Client: How can a helical binder cover a site where aromatic and aliphatic side chains lie among charged ones? The oily parts favor burial, while the charges need water or a partner. The target is an ester cyclase from Bacteroidota.

Target sequence: MITDQTTDGLAKALTQQEIDTLKTFYGLFSKRDYSVIEQILAPDWQDIPLGPDQQDGPAGYKVLVQGFTEAFPDVIVNVHEIFGTHERAGVRAEMVFTHGNEFMGIPPTNQKLTIAIHEFHHLKNGRLEKTWHLEDWLTMLLQTGAWPAKSN

The starting minibinder, 66 residues in two helices: SYKEVLDFLIKNRKLFLKYFEKNKENMSGYLKEILEKLFKQHEEVFKEFKKFYKEIEEFEKRKKKR

The two are predicted to dock like this:
């Protein structure tokens, strides 16, 4: 007999702890309370992909958020939806900041940018284990006029 | 919803391919490298999302049957 609750495959809902972990992860861009990082990221957390100079694990995330907030002091991340199942979550969010410093080789345009974020996470014991991150930098290139390049 | 994320990924994939084809002869080497890296990242995330989408879809169907 097969029930909705077989031990071999039926997904469970996200827990409130998992939801709170994700909100805290994105909230670091505005709250900047880095003392919580070890509570929300596993020691072996993987950011997928790593940036060229990004350290693996929680220390890399701290430096990444610090660097981004220093370059763009008004940055916030608005989390719109958290969805998924126990230990496997997707997030629909947006990053909002003023393009007041060079980024991705593009000189500051002083435009307010809104960049969609669609990311997926594995969690374990209420902490992030892996993050597949995706920011819509294509839209940024279009908004800033960097793409398509008209002339070299 | 998770369906909106799927729609975004499909739409943005088409946008990447469209702009590559339209601009391939007018695109600087620097910009081309950036866009290729972004597209590779998009494809990797899309691959992982398709796995999650199946799990979420099955979970949501089971909830509706109850």
């Amino acid at each position: 007999m097969i029930t909705d609750q077989t031990t071999d495959g039926l997904a469970k809902a996200l827990t409130q702890q998992e939801i709170d972990t994700l909100k805290t992860f994105y909230g670091l861009f505005s709250k900047r309370d880095y003392s919580v990082i070890e509570q929300i990221l596993a020691p072996d957390w993987q950011d997928i992909p790593l940036g060229p100079d990004q350290q693996d694990g929680p220390a890399g995330y701290k430096v990444l958020v610090q660097g981004f907030t220093e370059a763009f002091p008004d940055v916030i991340v608005n989390v719109h939806e958290i969805f998924g199942t126990h230990e496997r979550a997707g997030v629909r969010a947006e990053m909002v900041f003023t393009h007041g410093n060079e980024f991705m080789g593009i000189p500051p345009t002083n435009q307010k940018l809104t960049i969609a974020i669609h990311e997926f996470h594995h969690l374990k014991n209420g902490r992030l284990e892996k993050t597949w991150h995706l920011e819509d930098w294509l839209t940024m290139l279009l908004q800033t006029g960097a793409w398509p390049a008209k002339s070299n | 919803s998770y369906k909106e994320v799927l729609d975004f990924l499909i739409k943005n994939r088409k946008l990447f391919l469209k702009y590559f084809e339209k601009n391939k002869e007018n695109m600087s080497g620097y910009l081309k490298e950036i866009l290729e890296k972004l597209f590779k990242q998009h494809e990797e995330v899309f691959k992982e999302f398709k796995k999650f989408y199946k799990e979420i879809e099955e979970f949501e169907k089971r909830k509706k049957k109850r």

Consultant: It has to match both shape and polarity. Nothing here is measured; all structures and outcomes are computed predictions. Each mutant is made from the baseline, the best design so far, and compared with it.

Client: With valine in place of Ile56, in helix 2, would you call the binder stronger or weaker?

Consultant: Weaker, by prediction. Isoleucine rests against the target's Phe83 and Gly84, whereas the shorter valine only grazes Gly84, so reach probably matters. Binder Arg62 also loses its hold on target Leu10 and Ala11.

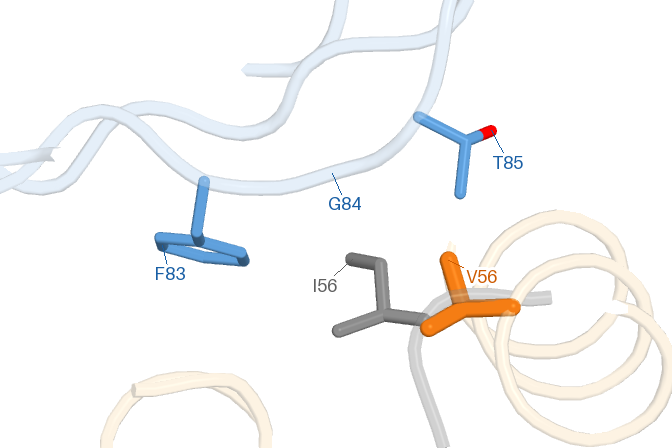
Valine (orange) in place of Ile56 (gray), with target Phe83, Gly84 and Thr85 in blue. Here and below, any dashes link polar atoms that lie close in one sampled model; a bond that most other predictions lack is treated as absent in the text.

Client: Does phenylalanine in place of Glu44, in helix 2, improve binding, or is it a liability?

Consultant: It's a predicted liability. The ring settles against target Ile48, which glutamate only brushes. However, binder Glu4 loses its salt bridge to target Arg92, and binder Gln41 loses contact with target Leu134 and the His133 backbone. Those losses may outweigh the new packing.

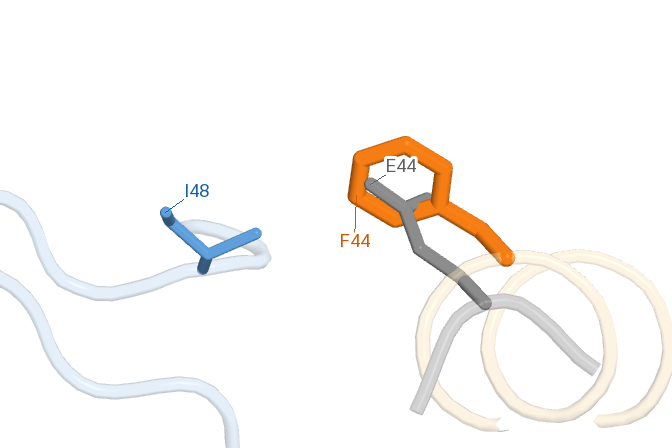
Phenylalanine in place of Glu44, with target Ile48.

Client: How does the mutant with isoleucine in place of Leu31 fare against the baseline?

Consultant: About equally, as modelled. This helix 2 residue stays against target Trp147 and trades Pro148 for Ala149. The two similarly oily isomers seem interchangeable here, and the baseline keeps leucine.

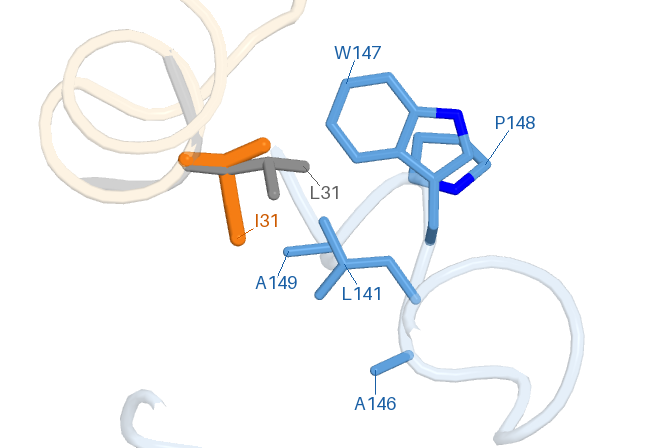
Isoleucine in place of Leu31, with target Trp147, Pro148 and Ala149.

Client: How does glutamate in place of Arg62 alter the interaction?

Consultant: It leaves the computed interaction essentially unaltered. Arginine, late in helix 2, lies on target Leu10 and hydrogen-bonds to the Ala11 backbone. Glutamate finds no lasting partner, which suggests those contacts are dispensable.

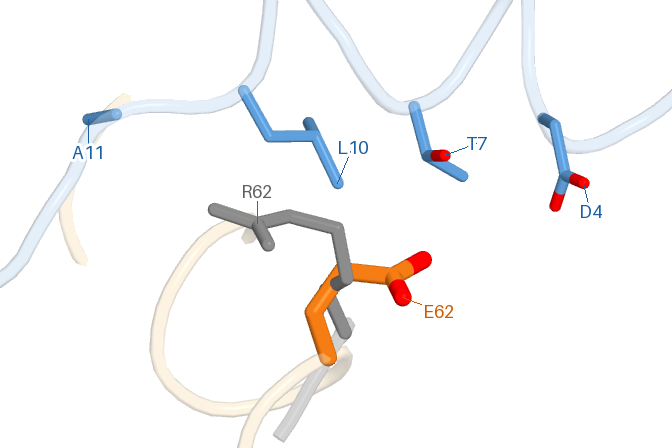
Glutamate in place of Arg62, with target Leu10 and Ala11.

Client: With leucine in place of Phe52, in helix 2, does the binder attach better?

Consultant: No, it is expected to attach about as before. Leucine keeps the ring's contacts with target Arg88 and Phe120 and adds Phe83, Gly84 and Ala89, while binder Ile56 comes off Phe83. Gains and losses may cancel, and Phe52 stays.

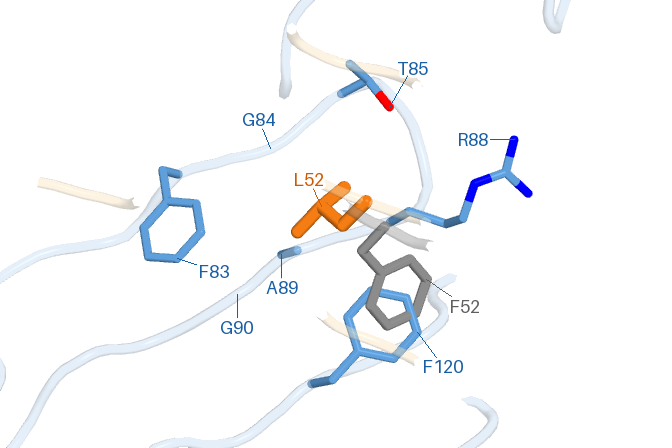
Leucine in place of Phe52, with target Phe83, Arg88 and Phe120.

Client: Would arginine in place of Met27, in the connecting loop, make a stronger or weaker binder?

Consultant: Neither; the prediction is comparable. Methionine leans on target Trp147, but arginine makes no stable contact, and binder Leu31 leaves that tryptophan too. This design apparently tolerates less cover there.

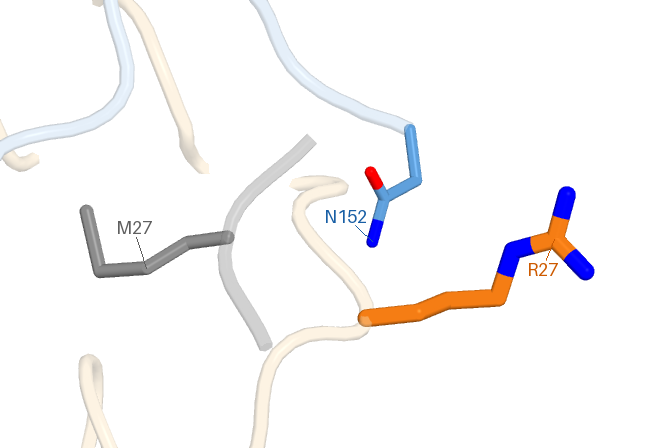
Arginine in place of Met27, with target Asn152 and the old binder overlaid on the new pose.

Client: Take valine in place of Glu4, phenylalanine in place of Leu31 and lysine in place of Glu48. Improvement or liability?

Consultant: A large predicted liability. In helix 1, Val4 touches target Arg92 but cannot replace the salt bridge. Phe31 keeps target Trp147 without Pro148, and Lys48 keeps target Trp132 while adding a hydrogen bond to His122. Binder Glu55 also loses its bridge to target Arg88. Lost charge pairing is a plausible cause, though no swap is isolated.

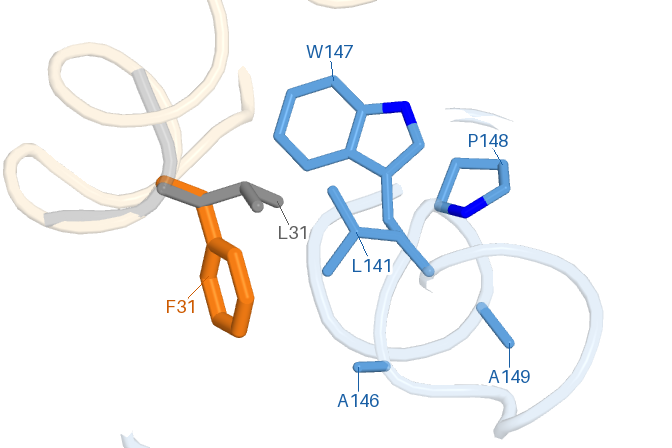
Phenylalanine in place of Leu31, with target Trp147 and Pro148.

Client: How does the binder fare with methionine in place of Ser1, isoleucine in place of Phe16 and tyrosine in place of Leu35?

Consultant: Worse, as computed. At the binder's tip, a backbone hydrogen bond to target Glu81 gives way to packing against Glu81 and Phe83. In helix 1, Ile16 hardly reaches target Leu138, which phenylalanine covers, while Tyr35 keeps leucine's contact with target Trp147. Either loss could contribute.

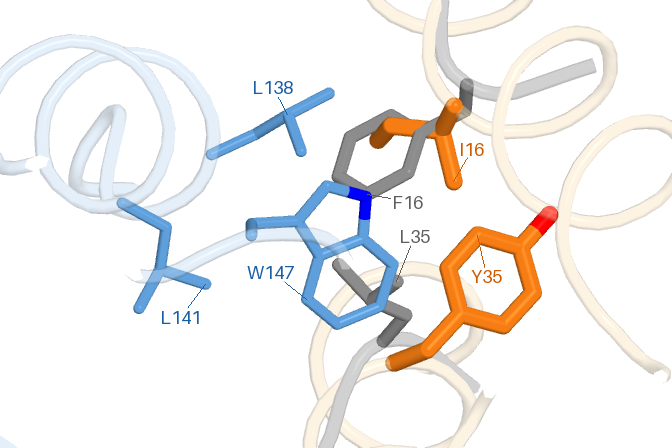
Tyrosine in place of Leu35 and isoleucine in place of Phe16, with target Leu138, Leu141 and Trp147.

Client: What happens to the interaction with asparagine in place of Ser1, isoleucine in place of Val5 and phenylalanine in place of Glu55?

Consultant: The modelled interaction is diminished. Asn1 preserves the backbone bond to target Glu81. Ile5 retains target Phe83, Arg92 and His118 but misses Phe120. Phe55 lies on target Thr85, giving up the Arg88 salt bridge, and binder Asn12 loses its hydrogen bond to target Asp136. The extra hydrophobic bulk apparently fails to compensate.

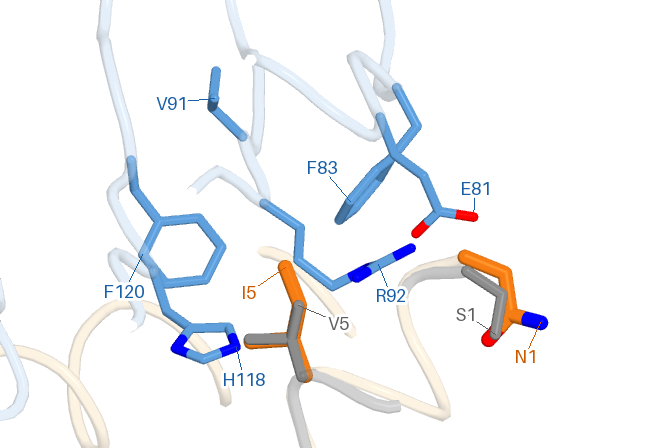
Isoleucine in place of Val5 and asparagine in place of Ser1, with target Glu81, Phe83, Arg92 and His118.

Client: Does it attach better with glycine in place of Ser1, serine in place of Val5 and leucine in place of Phe52?

Consultant: No, less well, by prediction. Gly1 keeps the bond to target Glu81. Ser5 hydrogen-bonds to target His118 but gives up Phe83, Arg92 and Phe120, and Leu52 holds only target Phe120. Since that leucine is neutral alone, the other swaps or the combination probably carry the cost.

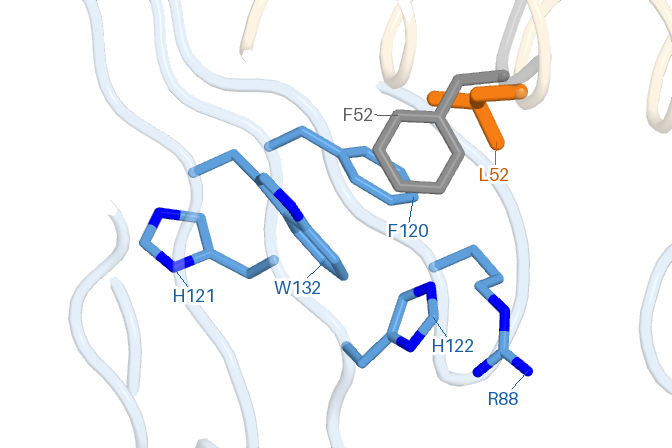
Leucine in place of Phe52, with target Arg88, Phe120 and Trp132.

Client: Stronger or weaker with glutamine in place of Phe8, asparagine in place of Tyr19 and glutamate in place of Arg66?

Consultant: Weaker, as modelled. In helix 1, Gln8 loses the ring's contacts with target His118 and Asp136, although Asn19 still meets target Trp147. At the binder's end, charge reversal removes the salt bridge to target Asp4. The whole binder also shifts, so blame is hard to assign.

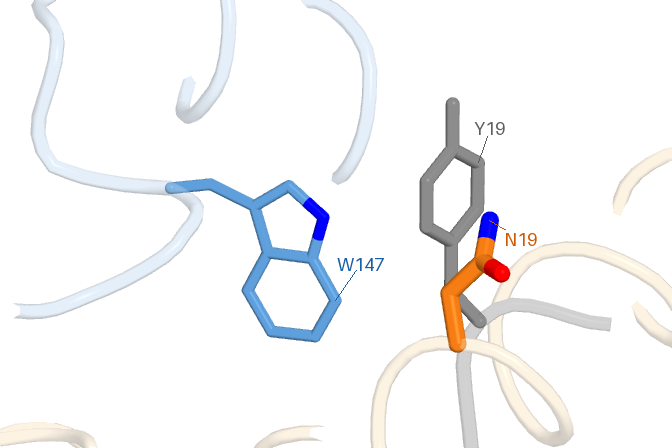
Asparagine in place of Tyr19, with target Trp147.

Client: Do isoleucine in place of Phe8, leucine in place of Glu55 and asparagine in place of Arg66 help or hinder?

Consultant: They hinder predicted binding. Ile8 comes away from target His118 and Asp136, and the uncharged Leu55 and Asn66 cannot form the bridges to target Arg88 and Asp4. The binder moves and finds new packing, apparently too little to make up for this.

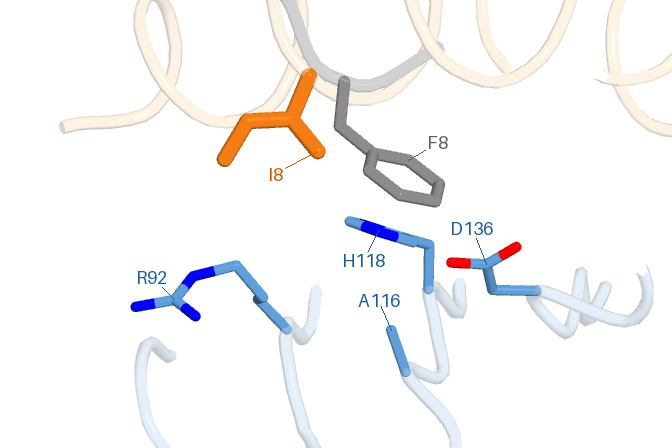
Isoleucine in place of Phe8, with target His118 and Asp136.

Client: How does it fare with asparagine in place of Ser1, histidine in place of Phe8 and histidine in place of Phe59?

Consultant: About equally, by prediction. Asn1 and His8 lose the contacts with target Glu81, His118 and Asp136. In helix 2, His59 meets target Leu10 instead of Ala11, Lys12, Ala13 and Thr85. The binder resettles with its Leu9 on target His118 and its Phe16 on target Trp137 and Leu141, perhaps offsetting the losses. The starting design remains the baseline.

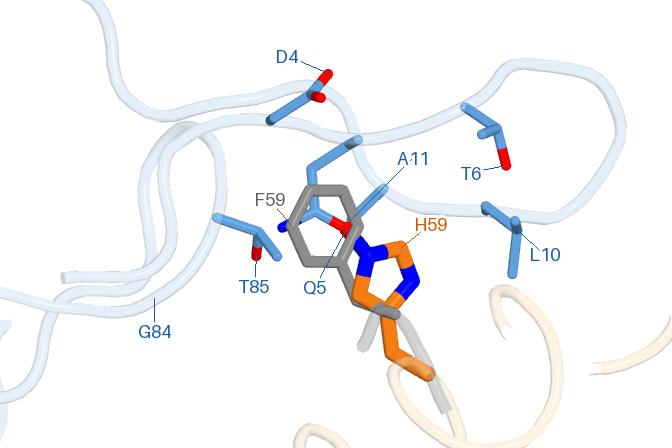
Histidine in place of Phe59, with target Leu10, Ala11 and Thr85.

Client: How does asparagine in place of Val5 alter the interaction?

Consultant: The predicted interaction is enhanced, and this mutant becomes the baseline. Valine sits among target Phe83, Arg92, His118 and Phe120. Asparagine keeps His118 and hydrogen-bonds to target Glu81. The binder shifts, gaining packing through its Leu9 and Phe16, while its Ser1 loses the bond to Glu81. Binder Glu4 gives up its salt bridge but also escapes Glu81's like charge. An amide probably suits this partly polar patch, though the new pose may matter as much.

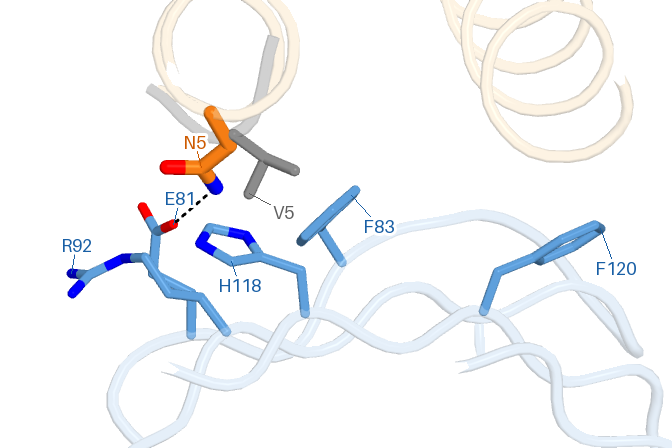
Asparagine in place of Val5, with target Glu81, Phe83 and His118.

Client: Does it attach better with glutamine in place of Met27, serine in place of Leu31 and valine in place of Leu38?

Consultant: No, it is expected to attach far less well. In the baseline, these residues cover target Trp147, Leu141 and Trp137, respectively. Gln27 only skims its partner, and the smaller Ser31 and Val38 lose theirs. Binder Phe16 and Phe20 also leave Trp147. Uncovering so much hydrophobic surface is the likely cost.

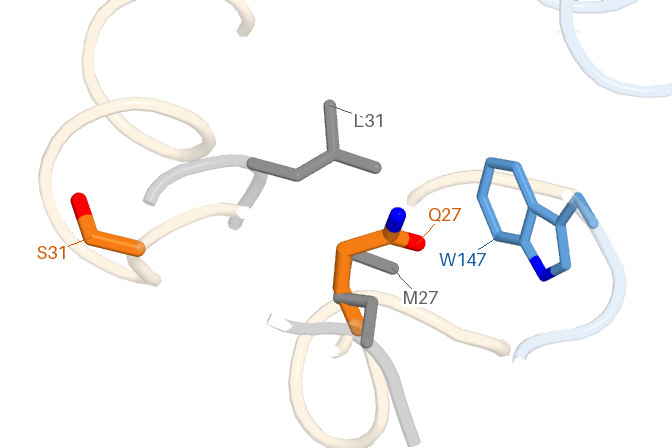
Serine in place of Leu31 and glutamine in place of Met27, with target Trp147 and the old binder overlaid on the new pose.

Client: On this baseline, would leucine in place of Phe52 give a stronger or weaker binder?

Consultant: Much weaker, as computed. The ring now spans target Phe83, Arg88, Ala89, Gly90 and Phe120, whereas leucine reaches only Phe120 and Trp132. The same swap is neutral in the starting design, so the shifted pose seems to depend more on this ring.

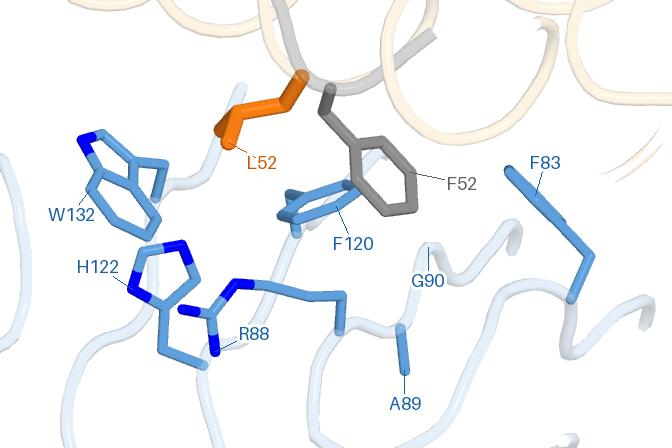
Leucine in place of Phe52, with target Phe83, Gly90, Phe120 and Trp132.

Client: Do glutamine in place of Leu31, tyrosine in place of Lys37 and leucine in place of Phe49 improve binding, or are they a liability?

Consultant: They improve predicted binding, and all three helix 2 swaps are kept. Gln31 meets target Trp147 instead of Leu141. Tyr37 lies on target Gly51 and Pro52, where lysine has no lasting contact; aromatic rings often pack well against proline. Leu49 keeps target Phe120 but gives up His118, Glu119, Trp132 and Leu134. The binder shifts again, restoring its Ser1 bond to target Glu81. No single swap can take the credit.

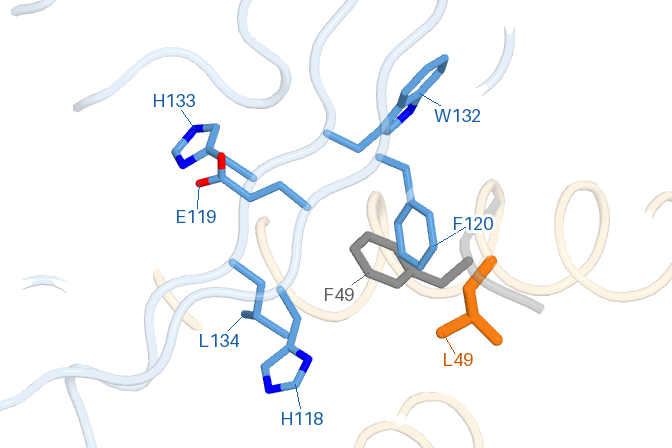
Leucine in place of Phe49, with target His118, Phe120, Trp132 and Leu134.

Client: Which design is best overall?

Consultant: The predictions favor the one carrying Asn5, Gln31, Tyr37 and Leu49, whose interface is modelled with confidence: SYKENLDFLIKNRKLFLKYFEKNKENMSGYQKEILEYLFKQHEEVFKELKKFYKEIEEFEKRKKKR

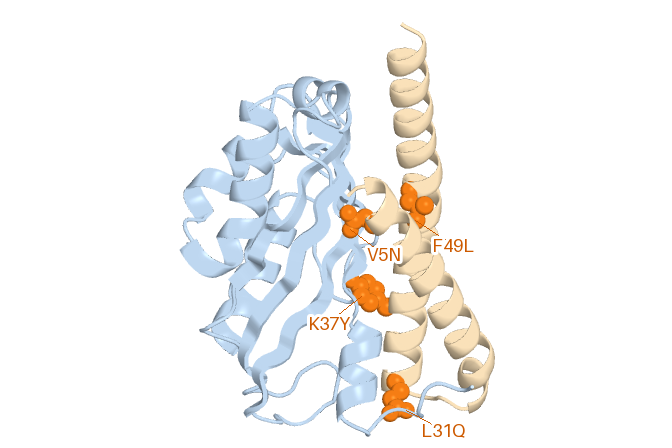
The final complex, with the target pale blue, the binder pale orange and the side chains changed from the start as orange spheres.

Client: What does this target want from a binder?

Consultant: The predictions favor broad hydrophobic cover with well-placed polar partners. Single swaps support asparagine at binder position 5, bonding to target Glu81, and, alongside it, phenylalanine at 52 over target Phe83 and Phe120. In the starting design, they also favor isoleucine over valine at 56 and glutamate over phenylalanine at 44. Binder Gln31, Tyr37 and Leu49 are supported only as a set.

In the final model, binder Phe16, Tyr19, Met27, Leu35 and Leu38 supply large, mostly nonpolar side chains to the patch around target Trp137, Leu138 and Trp147. Binder Gln41 hydrogen-bonds to target His133 and Glu135, and binder Glu48 and Glu55 pair with target Arg88.

The predictions argue against stripping that tryptophan patch at several positions at once, and against combinations that trade salt bridges for oily side chains. They also warn against assuming that a swap tolerated in one pose stays harmless once the binder moves.